A protein surface that mixes oily side chains, charged ones and exposed backbone poses an awkward chemical problem: a binder has to cover the greasy parts without depriving the polar parts of hydrogen bonds. The surface here belongs to the U6 snRNA-associated Sm-like protein LSm5 from Alveolata, and the binder is a 90-residue minibinder.

Target: MASISAAPSYLPLALIDKCIGSRIWVIMKGDKEIVGTLRGFDDYVNMVMDDVREYTFTPQGKKITHLESILLNGNNITMLAASALGG

Starting binder: SLMGLPLRAQFKILIDTLRGLARRRLKPKDQKEVNKKLDDLEKEVDEMSEKEKKINVMKIIAKLGRIFQKIPKFRGIIAKIVLIPLIYPN

Computed backbone of the complex, before any changes:
Amino acid sequence: MASISAAPSYLPLALIDKCIGSRIWVIMKGDKEIVGTLRGFDDYVNMVMDDVREYTFTPQGKKITHLESILLNGNNITMLAASALGG
Amino acid sequence: SLMGLPLRAQFKILIDTLRGLARRRLKPKDQKEVNKKLDDLEKEVDEMSEKEKKINVMKIIAKLGRIFQKIPKFRGIIAKIVLIPLIYPN
């Protein structure tokens, strides 16, 4: 098991911190995507988000759920995308 | 539950995540092209040696990033990949 990334200058938590206040696109396991405004996170990448749309993709189609505020468990997050990271 | 998994397994989960994104967001022709790149990358992950593990990890991360950048972005969101499995437990 590799316990540490091979790129010590790659600081994902610092990148996530730049996204506070921004709309972010969170890719979850299980063909689920979350889009919303990032309000905060902890060292385990548990996230508080506002104005959330949850997309669940199934063979029968896309399901959209609207939530005012959520707490995301970081254990279920695989990838994160944000305009604040790339301009 | 990506935390604590062997690195090879973590990369396979990320590759599967990208396959899901490609399936959801790309036209069939582009899906086939991206899936072939992902199949090649999965083979590279399977063949990764312990001797050059740090160098191989960086190469795989770079390739995952390039593939992610080819998948259509959500409108108004420009991706910079944060590979969550690799940051925990830092």
């Amino acid at each position: 098991m590799a316990s540490i990334s091979a790129a010590p200058s790659y600081l994902p938590l610092a990148l996530i911190d730049k996204c506070i206040g921004s709309r972010i696109w969170v890719i979850m396991k299980g063909d689920k995507e979350i889009v919303g405004t990032l309000r905060g996170f902890d060292d385990y990448v548990n996230m508080v988000m506002d104005d959330v749309r949850e997309y669940t993709f199934t063979p029968q189609g896309k399901k959209i759920t609207h939530l005012e505020s959520i707490l995301l468990n970081g254990n279920n997050i695989t990838m994160l995308a944000a305009s604040a990271l790339g301009g | 539950s990506l935390m604590g998994l062997p690195l090879r397994a973590q990369f396979k989960i990320l590759i599967d995540t990208l396959r899901g994104l490609a399936r959801r967001r790309l036209k069939p022709k582009d899906q086939k092209e991206v899936n072939k790149k992902l199949d090649d990358l999965e083979k590279e992950v399977d063949e990764m040696s312990e001797k050059e593990k740090k160098i191989n990890v960086m190469k795989i991360i770079a390739k995952l990033g390039r593939i992610f950048q080819k998948i259509p972005k959500f409108r108004g969101i420009i991706a910079k990949i944060v590979l969550i499995p690799l940051i925990y437990p830092n």

All structures and binding effects here come from computation, not experiment. Each variant is built on the best design so far and compared with it, and substitutions carry forward only when predicted binding improves.

Is predicted binding preserved in the M3I+F68K variant? The binder's loop residue M3 grazes target N75, while F68, in helix 3, rests on target M79 and A81.

Result: No, it's reduced. I3 reaches target Y44, K68 finds no lasting partner, and the binder shifts. Trading an aromatic ring for a charge beside a nonpolar patch is a plausible cost, though M3I may contribute.

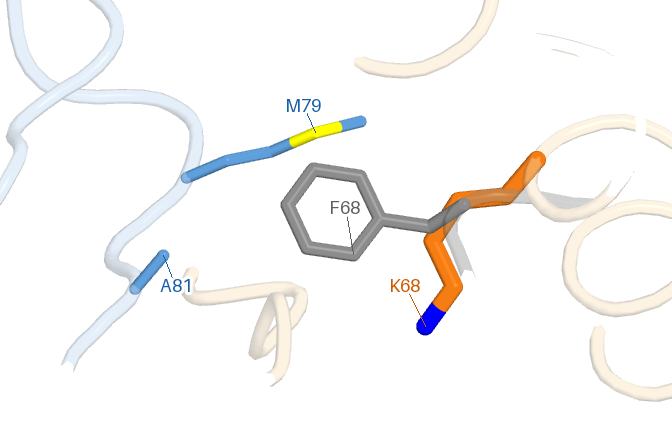
F68K near target M79 and A81, with the old side chain gray, the new one orange and target residues blue. Dashes in these pictures mark polar contacts in a single prediction; the description keeps to bonds found in a majority of the models.

Does L14F+K54I make this a better binder? L14, in helix 1, lies against target T78 and M79; K54, in helix 3, has no steady target contact.

Result: No, a worse one is predicted. F14 only skims those residues and I54 stays unengaged, although binder I13 gains T78. The rigid ring may fit poorly, but the two substitutions can't be separated.

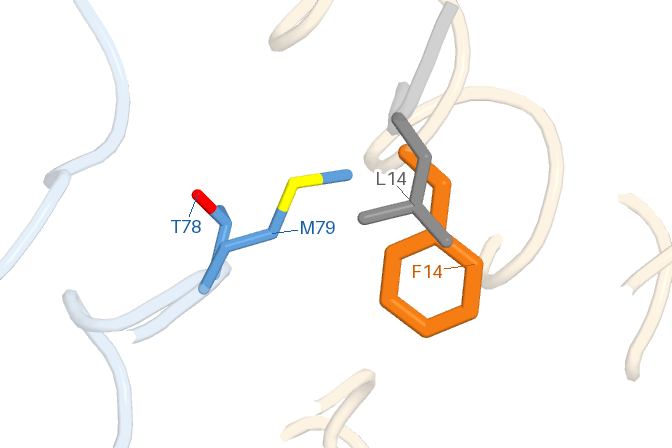
L14F beside target T78 and M79.

Is R25Y+L86V worth pursuing? R25, in helix 1, forms a salt bridge with target E33, while loop residue L86 has no regular partner.

Result: Not for binding; the prediction is about unchanged. Y25 hydrogen-bonds to E33 and leans against it, perhaps compensating for the salt bridge. V86 stays free, and in the shifted pose binder R24 loses its packing on E33.

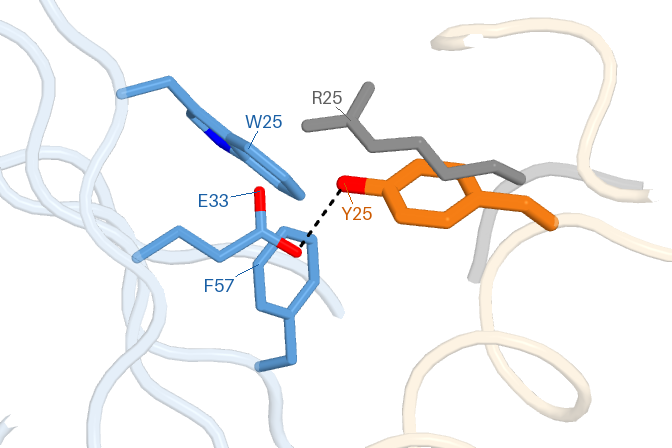
R25Y with target W25, E33 and F57.

Is L14Q something I'd regret ordering? It puts a polar amide in place of the leucine touching target T78 and M79.

Result: Not really; computed binding is about the same. Q14 keeps the M79 contact and hydrogen-bonds to the T78 backbone. That gain may be offset as binder F68 and L83 leave M79, and P85 leaves T78.

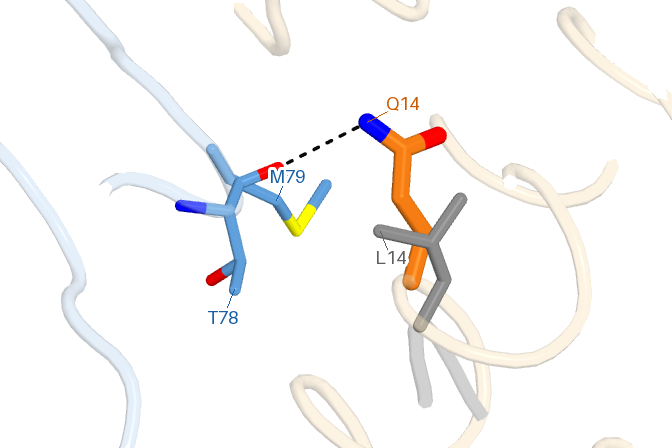
L14Q next to target T78 and M79.

Does R24Y+I84Q improve binding, or is it a liability? R24, in helix 1, salt-bridges target D31 and E33 and touches F57. I84, in the binder's strand, contacts target V45, I77 and T78 and pairs with the T78 backbone.

Result: It's a severe liability in the model, which yields no reliable pose. Losing either the positive charge or the oily side chain could be responsible.

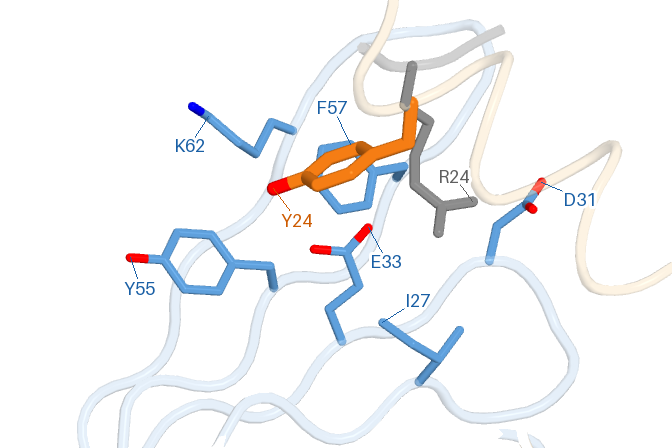
R24Y overlaid on the earlier pose, near target D31, E33 and F57.

So if I introduce L21F+R24L, does binding go down? In helix 1, L21 sits on target I27, and R24 pairs with the acidic D31 and E33.

Result: Yes, predicted binding drops sharply, and the binder can't be placed with confidence. Leucine cannot form salt bridges, which may explain it, though F21 could also crowd I27.

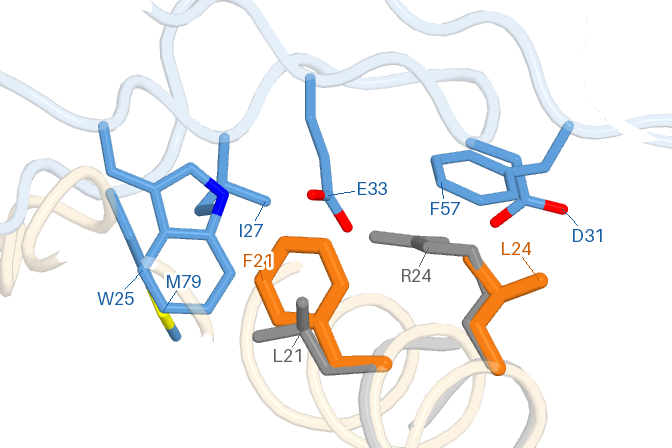
L21F and R24L overlaid on the earlier pose, near target I27, D31 and E33.

Is binding preserved in the I77L variant? The binder's I77 lies in a loop against target A81 and A82.

Result: Yes, essentially preserved in the prediction. The pose moves, L77 has no steady partner, and binder P85 leaves target T78. These contacts seem dispensable at this stage.

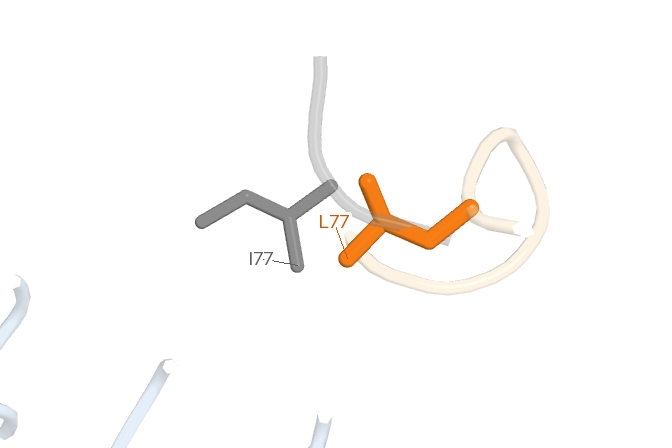
I77L with the old binder overlaid on the new pose and no target residue near enough to draw.

Does V82A+I84E make this a better binder? Both sit in the binder's strand, V82 touching target P12 and L15, and I84 touching V45, I77 and T78.

Result: No, a far worse one is expected, with no trustworthy pose. Shrinking one nonpolar side chain and charging another probably spoils the packing. Both polar replacements of I84 fare badly, though neither comes alone.

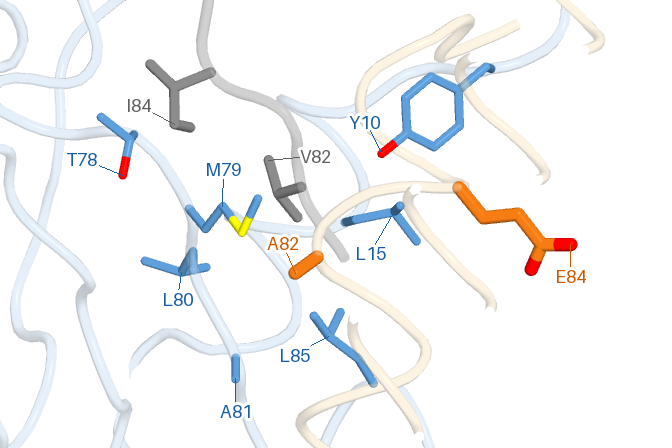
V82A and I84E overlaid on the earlier pose, near target L15, T78 and L80.

Is I55K+A62E worth pursuing? Both positions lie in helix 3, and neither holds a steady contact with the target.

Result: Yes, it's predicted to bind better, and becomes the best design so far. K55 and E62 don't engage the target either, and binder P85 loses T78. The contacts don't explain the gain; an effect on the binder's own fold is one possibility.

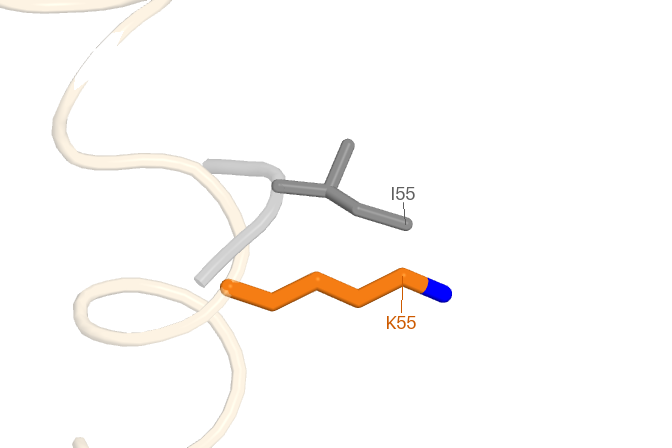
I55K with the old binder overlaid on the new pose and no target residue near enough to draw.

Is L83Q+I87T something I'd regret ordering? The strand's L83 rests on target M79, while loop residue I87 now lacks a consistent partner.

Result: Probably; modelled binding gets much worse and the pose is uncertain. Losing leucine's nonpolar contact with M79 is the likelier cause, but I87T can't be excluded.

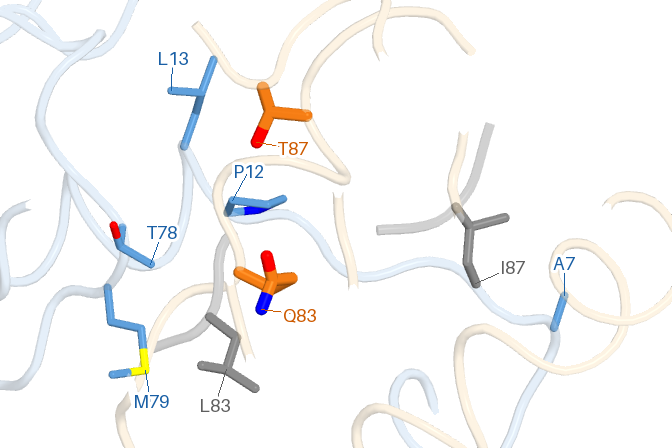
L83Q and I87T with target P12, L13 and M79.

Does R24L+P85E improve binding, or is it a liability? R24 still bridges to target D31 and E33; P85, in the strand, has no stable contact.

Result: It's a large predicted liability, leaving no dependable pose. Every variant lacking R24 fares this badly, which suggests its salt bridges matter, although each carries a second substitution.

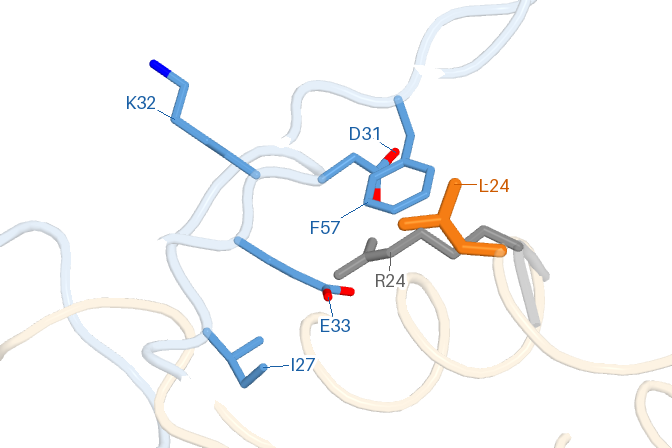
R24L overlaid on the earlier pose, near target D31, E33 and F57.

So if I introduce I81L, does binding go down? This strand isoleucine touches target M79.

Result: No, computed binding holds steady. L81 keeps that contact, and binder I84 picks up target T78. The two similarly sized oily side chains appear interchangeable here.

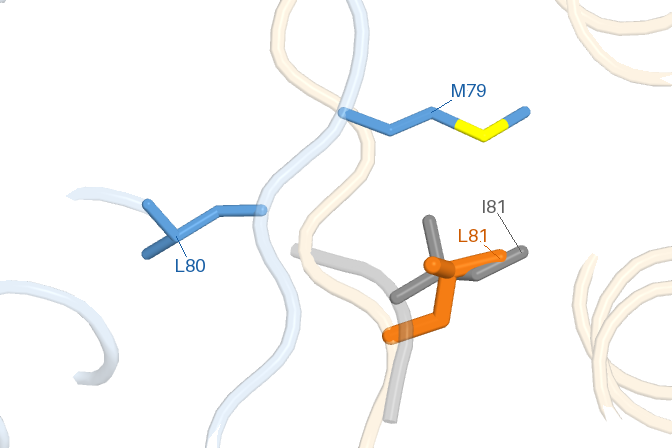
I81L beside target M79 and L80.

Is binding preserved in the R25Q+P85H variant? R25 salt-bridges target E33, and P85 has no regular partner.

Result: No, the prediction is reduced. Q25 merely brushes E33 and F57, H85 stays unengaged, and binder T17 loses its hydrogen bond and packing with T78. Glutamine may fail to hold E33 as arginine or tyrosine can, though removing the proline could matter too.

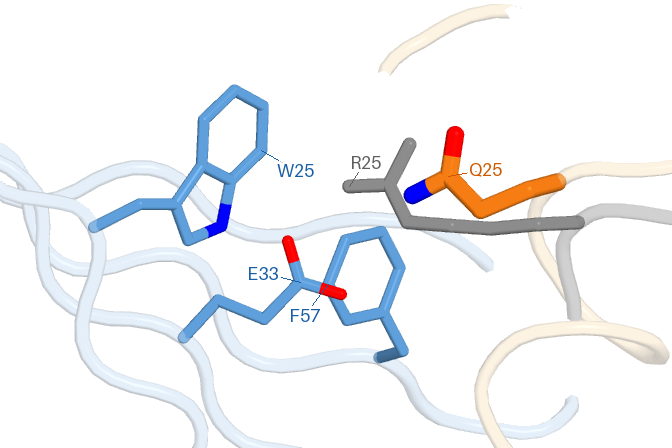
R25Q with target W25, E33 and F57.

Does L14Q make this a better binder now that K55 and E62 are present? In this background, L14 contacts only target M79.

Result: Yes, a far better one is predicted, and it becomes the best design so far. Q14 again touches M79 and hydrogen-bonds to the T78 backbone. As the pose shifts, binder K80 pairs with the backbone of target A84, I13 gains T78 and M3 gains Y44, while F68 leaves M79 and V82 leaves L80. Since this substitution was neutral earlier, its value probably depends on how the rest of the binder settles around it.

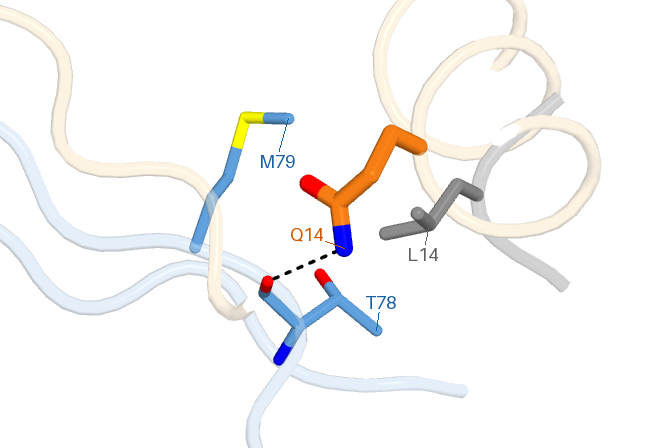
L14Q against target T78 and M79.

Is I81L worth pursuing in this design? The binder's I81 now sits on target A81.

Result: Not for binding; it's about unchanged in the model. L81 touches target W25 and A82 as well as A81, while binder M3 loses Y44. Extra contacts need not bring an advantage.

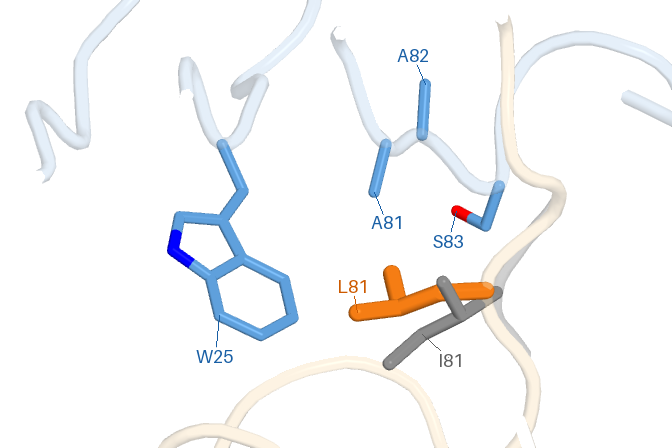
I81L among target W25, A81 and A82.

Is I78G+A79E something I'd regret ordering? In the loop before the binder's strand, I78 touches target A82 and A79 has no lasting contact.

Result: No, it improves predicted binding and becomes the best design so far. G78 just grazes target S83, and E79 forms a hydrogen bond to S83 involving the backbone. Binder I77 gains target W25, and P85 gains Y10. Glycine's flexibility may let the loop settle, but neither substitution can be credited alone.

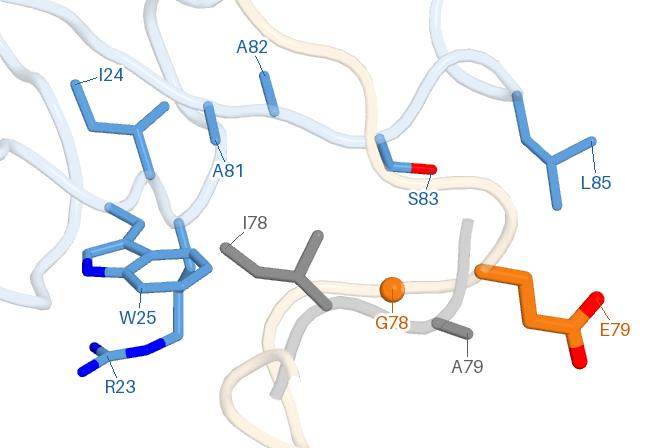
I78G and A79E near target W25, A82 and S83.

Does E79D+L86P improve binding, or is it a liability? E79 hydrogen-bonds to target S83. L86 now nestles against target I77, T78 and L80 and pairs with the T78 backbone.

Result: It's a major predicted liability. D79 loses S83, P86 touches only target P12, and the shifted binder loses P85's hydrogen bond to target Y10. Proline has no backbone NH and suits strand pairing poorly, a likely cause, though the shorter aspartate may add to the damage.

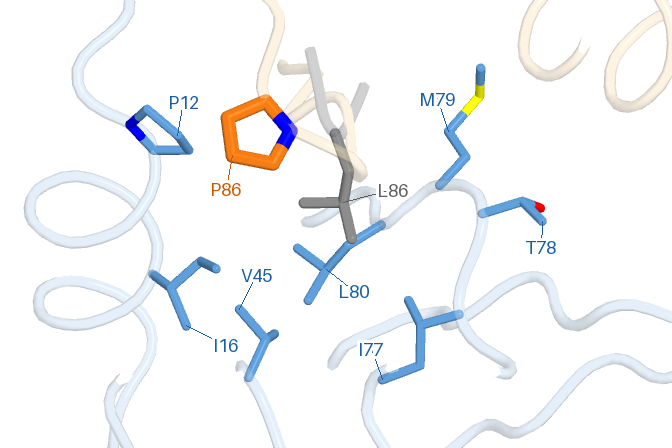
L86P with target P12, I77, T78 and L80.

The overall best design carries L14Q+I55K+A62E+I78G+A79E. It is predicted to bind far better than the start, with a confidently modelled interface.

Final binder: SLMGLPLRAQFKIQIDTLRGLARRRLKPKDQKEVNKKLDDLEKEVDEMSEKEKKKNVMKIIEKLGRIFQKIPKFRGIGEKIVLIPLIYPN

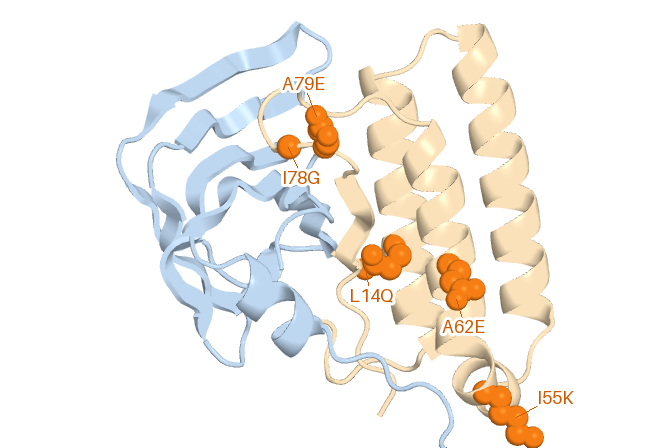
The final complex, with the target pale blue, the binder pale orange and side chains that differ from the start as orange spheres.

The predictions favor a binder that pairs with the target's exposed strand. Binder K80, V82, I84 and L86 make backbone hydrogen bonds with target A84, A82, L80 and T78 respectively, a register two residues away from the start. The side chains from 81 to 84 and at 86 are best kept nonpolar, with isoleucine or leucine equally acceptable at 81.

In helix 1, the predictions favor glutamine at 14 to reach the T78 backbone, T17 to hydrogen-bond with T78, and leucines at 18 and 21 over target M79 and I27. Arginines at 23, 24 and 25 meet the acidic D31 and E33, while binder F68 and F74 cover target W25. Charged residues at 55 and 62 are favored together, as are G78 and E79.

Judging from paired substitutions, the things to avoid are losing R24, polar side chains at 83 or 84, lysine at 68, phenylalanine at 14, glutamine at 25 and proline at 86.